Interviewer: The target is a bacterial VOC family protein: MLGGAQPVAFLAITDVERAKAFYGDVLGLRLISDDPFALVFDLAGVSLRLQKLREFLPHSFTSLGWQVDDATAVIVALRARGVEFERYGFIEQDADGLWTAPGGTRVAWFKDPDGNLLSLTQHAAG

The starting minibinder is: RRPGESAAEFRARIARIAWRLWEGIMRLAGGDEERAARALAFLTPHMEEDVRRMVMEEFPRFLEERARQ

Predicted structure:
């Protein structure tokens, strides 16, 4: 019965200082701990555990995403901090990299320094 | 769903958008159904649940249309 249990999210990283700069300084997450095996950040009350590996091949699908009220504003802020948003040839994305899904949800993608695929989602009511 | 839009009108609008999305993906995939299906599989998790269900209900018709070509 896990519906009421506190979850923990996991991703892999290969360079501790690079990941600290990205998740802490660029994304603005609060660092909870840094031990020999992982960095742990606060992810809106969920623990995000970044496992320290020597090497890692990221998945081609979105590993973690944020639901935001104003995707354009977040994109502008992240680009100012050096984030490059992904562009794909098989969908239409606006100048900010936003794709409008059926139903009006707007999505943009970006990667962490190890290639973990991340996303921003703004639902149509926003 | 838009203000004043019935459930039926919403479903019809989503179906039309889904067909346009599929057509665009297939064109850019050069007619490669497997590549286009992978692109759709990448995109559908980002849709709201009811929208995703409506899009996926159109998928068998997407495949039937291709088989006729």
């Amino acid at each position: 019965m896990l519906g009421g249990a506190q979850p923990v999210a996991f991703l892999a990283i290969t360079d501790v200082e690079r990941a600290k700069a990205f998740y802490g300084d660029v994304l603005g997450l609060r660092l909870i701990s840094d031990d020999p095996f992982a960095l742990v950040f606060d992810l809106a009350g969920v623990s995000l555990r970044l496992q320290k590996l020597r090497e890692f091949l990221p998945h081609s699908f979105t590993s973690l995403g944020w639901q935001v009220d104003d995707a354009t504003a977040v994109i502008v802020a992240l680009r100012a901090r050096g984030v490059e948003f992904e562009r794909y040839g098989f969908i239409e994305q606006d100048a900010d990299g936003l794709w409008t899904a059926p139903g009006g949800t707007r999505v943009a993608w970006f990667k962490d320094p190890d290639g973990n695929l991340l996303s921003l989602t703004q639902h149509a009511a926003g | 769903r838009r203000p004043g839009e019935s459930a039926a009108e919403f479903r019809a609008r989503i179906a039309r958008i889904a067909w346009r999305l599929w057509e665009g993906i297939m064109r850019l995939a050069g007619g490669d159904e497997e590549r286009a299906a992978r692109a759709l599989a990448f995109l559908t998790p980002h849709m709201e649940e009811d929208v995703r269900r409506m899009v996926m209900e159109e998928f068998p018709r997407f495949l039937e249309e291709r088989a006729r070509q």

All structures and binding effects here are inferred by computation, not observed.

What happens with His46Val in the binder?

Designer: His46, on helix 2, hydrogen-bonds to the target's Thr62 and Trp109 and rests against both, along with Val107. With valine, the modelled interface deteriorates sharply. The binder has no reliable placement, perhaps because a short, branched side chain cannot fill the ring's space.

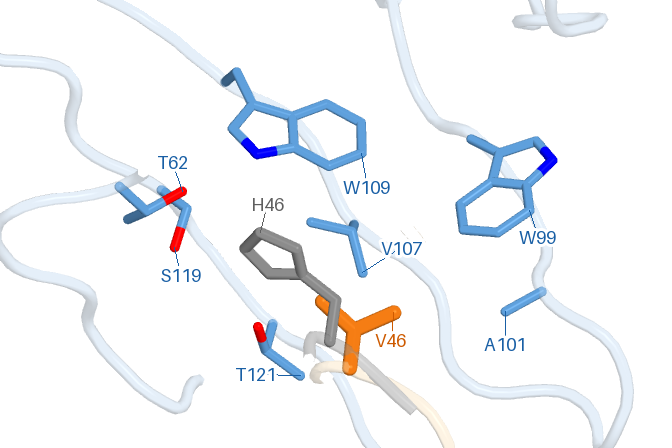
His46Val near target Thr62, Val107 and Trp109, with the old side chain gray, the new one orange and target residues blue. Each close-up shows one of several predicted models, with close polar atoms joined by dashes; the discussion ignores those that don't recur across predictions.

Interviewer: And His46Phe, facing those same target residues?

Designer: The prediction is essentially unchanged, so histidine stays. Phenylalanine meets target Thr62, Val107, Trp109 and Ser119 without the hydrogen bonds, while binder Glu48 stops packing against target His123. Ring packing apparently can compensate for the polar contacts.

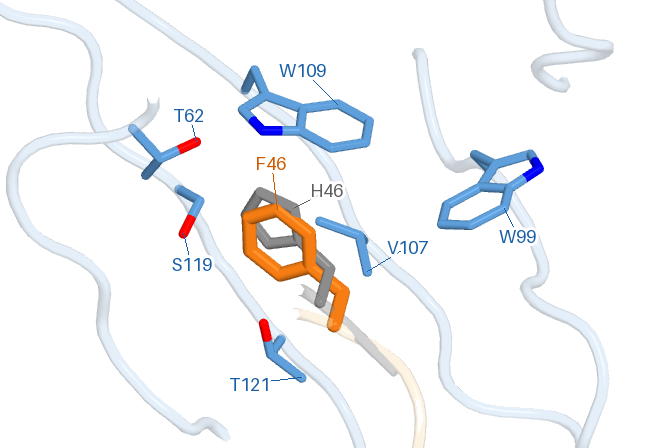
His46Phe with target Thr62, Val107, Trp109 and Ser119.

Interviewer: What about His46Tyr+Met47Val?

Designer: This also replaces the binder's neighboring loop methionine, which touches target Pro102. The pair is computed to be strongly unfavorable. No dependable bound arrangement emerges, and I cannot separate the tyrosine's effect from that of its shorter neighbor.

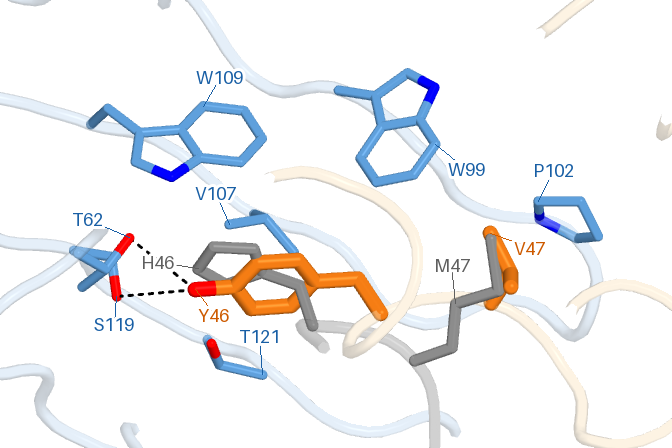
His46Tyr+Met47Val with target Thr62, Pro102 and Trp109.

Interviewer: How does His46Ser fare?

Designer: Replacing the ring beside target Thr62, Val107 and Trp109 with serine is computed to be highly unfavorable. The binder's position becomes uncertain, suggesting that a small polar group cannot substitute for the ring.

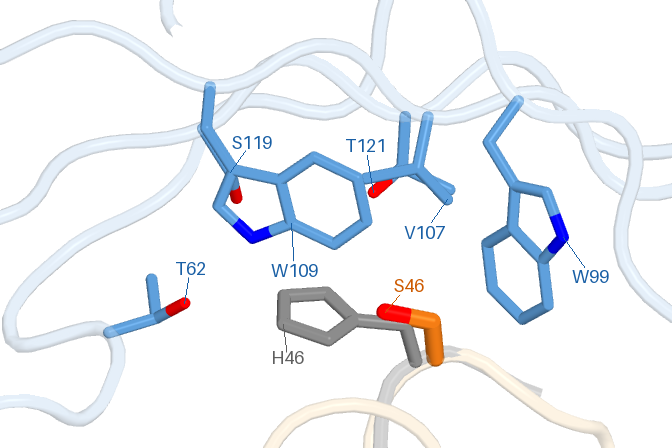
His46Ser with target Thr62, Val107 and Trp109.

Interviewer: What does Val51Asn do on the binder's helix 3?

Designer: Val51 lies against target Pro102 and Gly103. The modelled interface deteriorates, leaving no trustworthy pose. An amide probably suits proline's nonpolar ring less well than valine's methyl groups do.

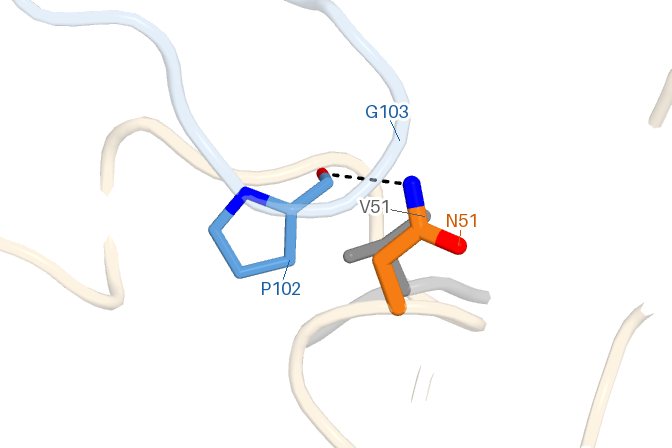
Val51Asn beside target Pro102 and Gly103.

Interviewer: And Leu43Ser, on helix 2?

Designer: Leu43 nestles among the target's Phe90, Ile91, Trp99 and Trp109. This mutant is computed to be very unfavorable. The complex cannot be modelled with confidence, plausibly because serine leaves that hydrophobic hollow unfilled.

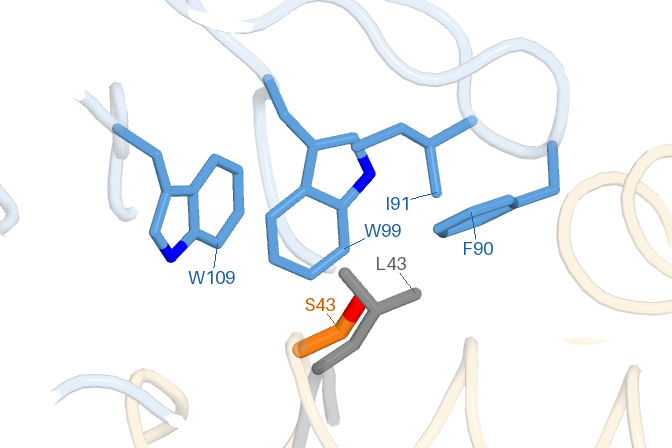
Leu43Ser among target Phe90, Ile91, Trp99 and Trp109.

Interviewer: What comes of Leu28Met?

Designer: Leu28, on the binder's helix 1, contacts target Gly89 and Phe90. The modelled interface holds about level, and the starting design remains the baseline. Methionine keeps only the Phe90 contact, so the two nonpolar chains may serve similarly against that ring.

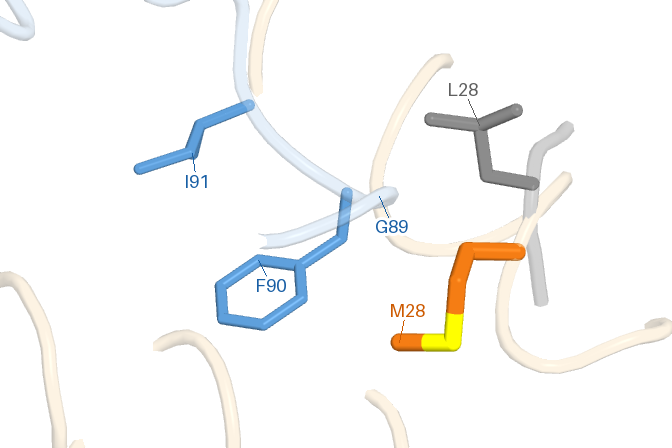
Leu28Met beside target Gly89, Phe90 and Ile91.

Interviewer: And Val55Tyr?

Designer: Val55, on the binder's helix 3, touches target Pro102. Tyrosine is computed to be unfavorable and is not kept. It makes no lasting target contact, perhaps being too bulky to sit where valine does.

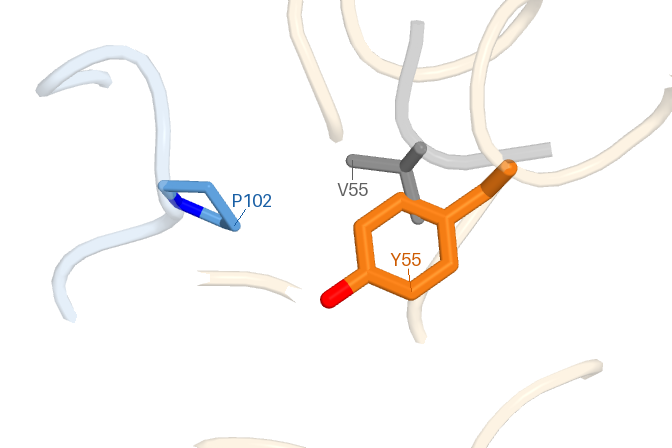
Val55Tyr near target Pro102.

Interviewer: How about Leu28Tyr+Ala39Asn?

Designer: Leu28 meets target Gly89 and Phe90, and binder Ala39 reaches Phe90 from helix 2. The modelled interface improves, and this mutant becomes the baseline. Both new residues keep their predecessors' partners. Larger side chains might enclose Phe90 more fully, but neither change can be credited alone.

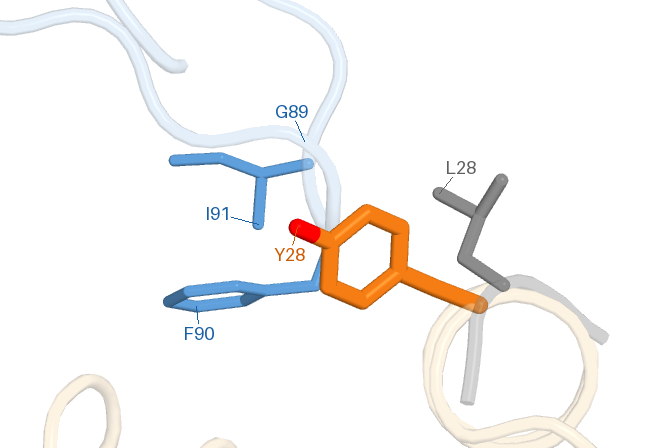
Leu28Tyr beside target Gly89, Phe90 and Ile91.

Interviewer: What follows from Arg20Lys+Phe42Ser?

Designer: Arg20, on the binder's helix 1, has no consistent partner on the target. Phe42, on helix 2, sits among target Phe61, Tyr88, Phe90, Trp109 and Leu117. Together the changes are computed to be strongly unfavorable. Lysine also stays clear of the target, and serine only grazes Phe90. Emptying that largely aromatic pocket is the likelier cause, though the pair does not isolate it.

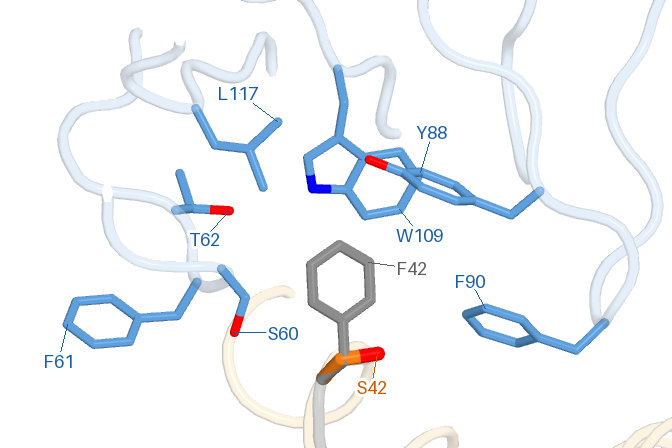
Phe42Ser among target Phe61, Tyr88, Phe90, Trp109 and Leu117.

Interviewer: What does Ile17Glu do?

Designer: Ile17, on the binder's helix 1, leans on target Pro102. With glutamate the modelled interface improves, so the change joins the baseline. Glu17 still touches Pro102 and adds a hydrogen bond to the backbone of target Gly103, while binder Val51 loses its contact with that glycine. Glutamate's carbon stem presumably preserves the packing while its tip finds a polar partner.

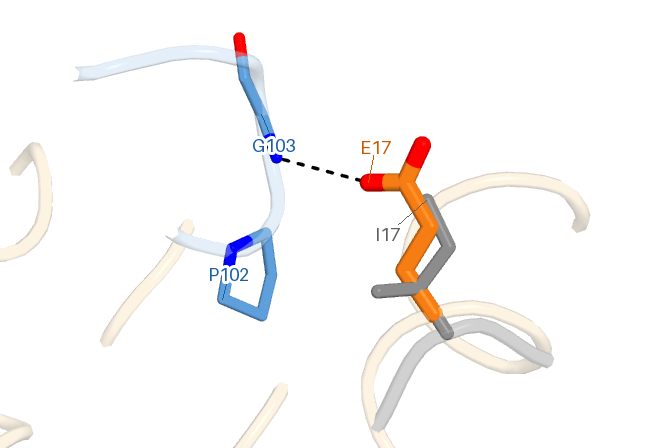
Ile17Glu beside target Pro102 and Gly103.

Interviewer: And Asn39Tyr?

Designer: Binder Asn39 rests against target Phe90. The change is computed to be roughly neutral, and asparagine stays. Tyrosine touches the same ring and nothing more, suggesting that an aromatic group adds little here.

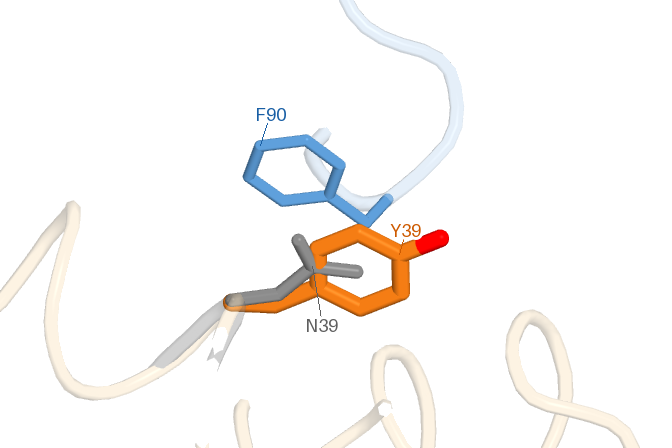
Asn39Tyr beside target Phe90.

Interviewer: How does His46Ser behave on this baseline?

Designer: His46 still hydrogen-bonds to target Thr62 and Trp109 and lies against them and Val107. The modelled interface deteriorates, though less steeply than it does for the starting design. Serine reaches only Val107, and binder Glu48 loses its hydrogen bond to target His123. The changes carried forward may help hold the binder in place without making up for the missing ring.

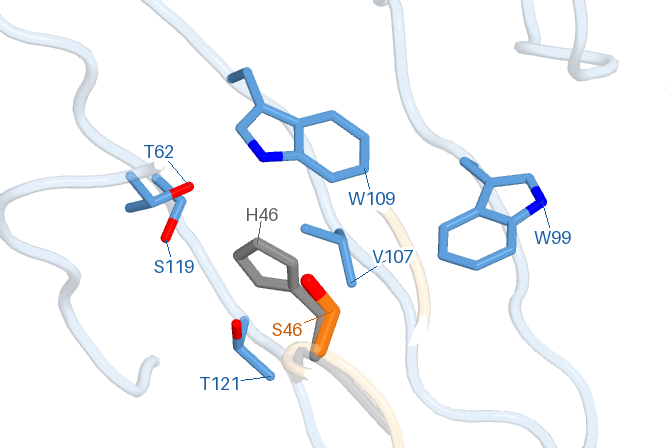
His46Ser near target Thr62, Val107 and Trp109.

Interviewer: What about Tyr28Ile+Phe42Arg?

Designer: Binder Tyr28 covers target Gly89 and Phe90, while binder Phe42 occupies the aromatic pocket. Here the modelled interface deteriorates severely. Isoleucine keeps both of tyrosine's partners. Arginine hydrogen-bonds to the backbone of target Ser60 and retains Tyr88 and Leu117, but gives up Phe61, Phe90 and Trp109. Binder Glu48 also loses a hydrogen bond to target Thr105 and its packing against His123. A charge in a nonpolar pocket is a plausible cause, although isoleucine may contribute.

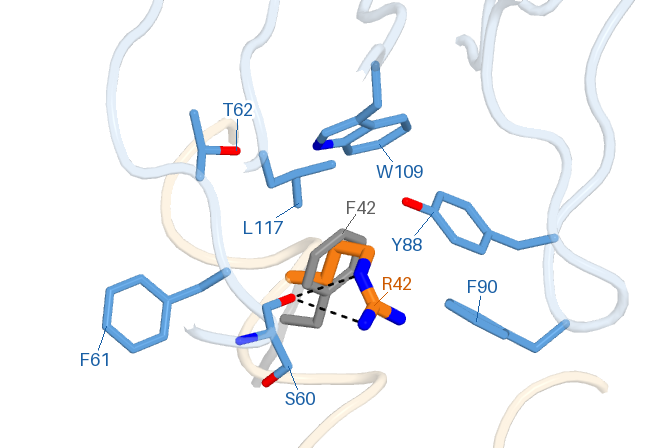
Phe42Arg with target Ser60, Phe61, Tyr88, Phe90, Trp109 and Leu117.

Interviewer: And Leu21Asp, on the binder's helix 1?

Designer: Leu21 spans target Trp99 and Pro102. Aspartate is computed to be highly unfavorable. It touches only Trp99, though binder Ile14 picks up a contact with Pro102. A short, charged side chain probably pays to shed water against these rings and gets little back.

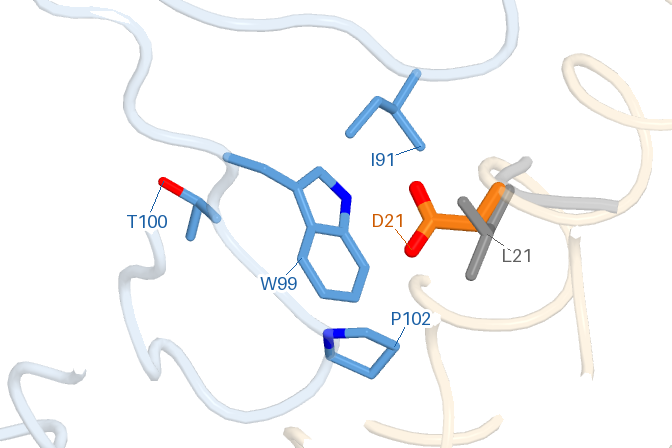
Leu21Asp near target Trp99 and Pro102.

Interviewer: What happens with Phe42Tyr?

Designer: This adds a hydroxyl to the ring surrounded by target Phe61, Tyr88, Phe90, Trp109 and Leu117. The modelled interface deteriorates greatly. Of those partners tyrosine keeps only Phe61, instead touching and hydrogen-bonding to target Ser60. Binder Val51 regains target Gly103, but binder Glu48 loses its hydrogen bonds to target Thr105 and His123. The pocket seems unable to accommodate the hydroxyl, and the new bond appears not to repay the lost packing.

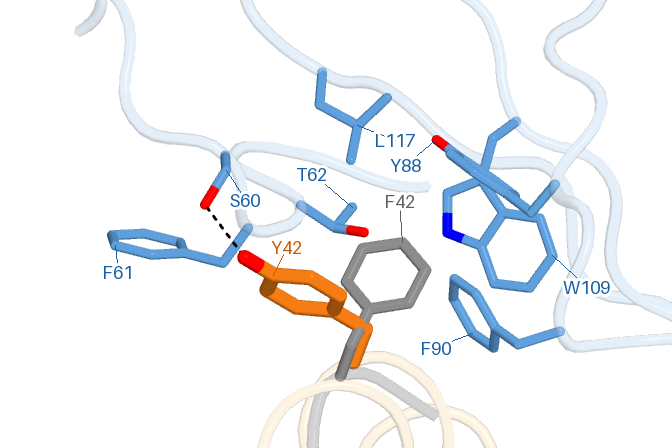
Phe42Tyr with target Ser60, Phe61, Tyr88, Phe90 and Trp109.

Interviewer: How about Trp22Phe?

Designer: Trp22, on the binder's helix 1, makes no persistent contact with the target. The change is computed to be favorable and enters the baseline. Phenylalanine does not engage the target either, and binder Glu48 loses its hydrogen bond to target Thr105, so the contacts do not explain the gain.

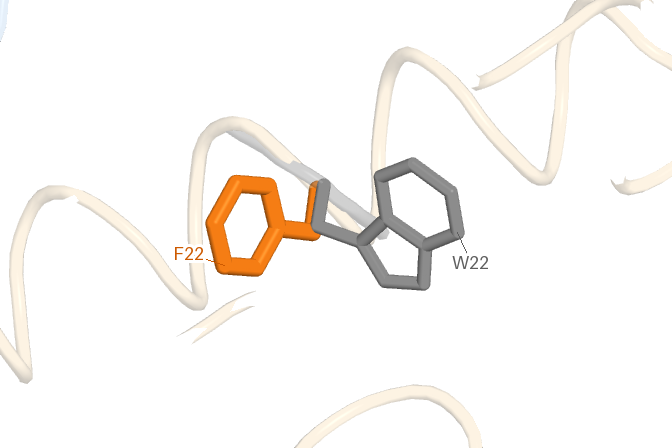
Trp22Phe, with no target residue near enough to be drawn.

Interviewer: And Ala18Glu+Leu43Val?

Designer: Ala18, on the binder's helix 1, just brushes target Pro102, and binder Leu43 fills the hollow formed by target Phe90, Ile91, Trp99 and Trp109. This mutant is computed to be very unfavorable. Glutamate settles against Pro102 and binder Arg20 gains a salt bridge to target Glu92, but the new valine misses Phe90 and binder Val55 leaves Pro102. Shortening the leucine may outweigh the added contacts, though the two changes cannot be separated.

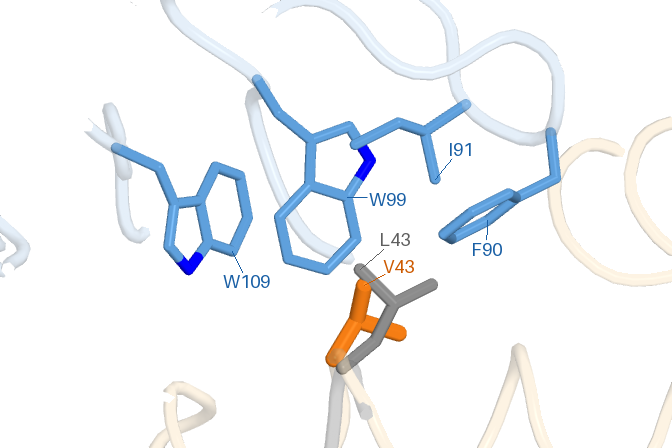
Leu43Val among target Phe90, Ile91, Trp99 and Trp109.

Interviewer: Which design comes out best overall?

Designer: The one carrying Ile17Glu+Trp22Phe+Leu28Tyr+Ala39Asn. It is computed to be far more favorable than the start, and its interface is predicted with confidence.

Its sequence is: RRPGESAAEFRARIAREAWRLFEGIMRYAGGDEERAARNLAFLTPHMEEDVRRMVMEEFPRFLEERARQ

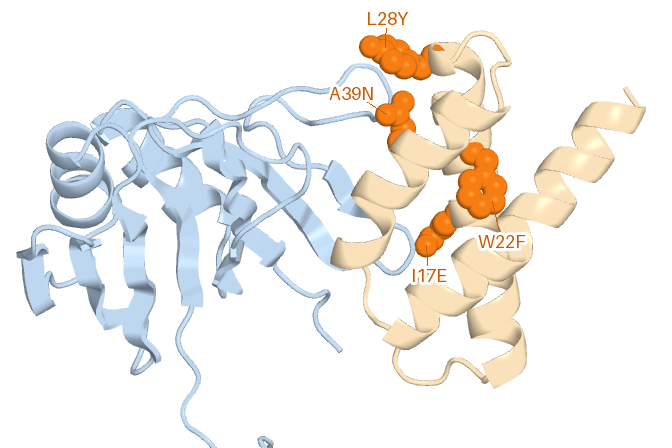
The whole final complex, with the target pale blue, the binder pale orange and the side chains that differ from the start as orange spheres.

Interviewer: What does this target want from a binder?

Designer: The predictions favor an interface anchored by helix 2. They prefer phenylalanine at binder position 42, in the pocket of target Phe61, Tyr88, Phe90, Trp109 and Leu117, and leucine at 43 in the adjoining hydrophobic hollow. At 46, histidine or phenylalanine supplies a ring against target Thr62, Val107 and Trp109.

Around target Pro102, they favor leucine at binder position 21, compact nonpolar valines at 51 and 55, and a glutamate at 17 that reaches the backbone of target Gly103. Beside target Phe90 there is more latitude, with binder Tyr28 and Asn39 favored as a pair. Phenylalanine at 22 is preferred for reasons the contacts leave open.

The predictions argue against small side chains at 43 or 46, a polar or charged group at 42, aspartate at 21, an amide at 51 and a bulky ring at 55. They favor a new polar contact when the hydrophobic packing stays intact.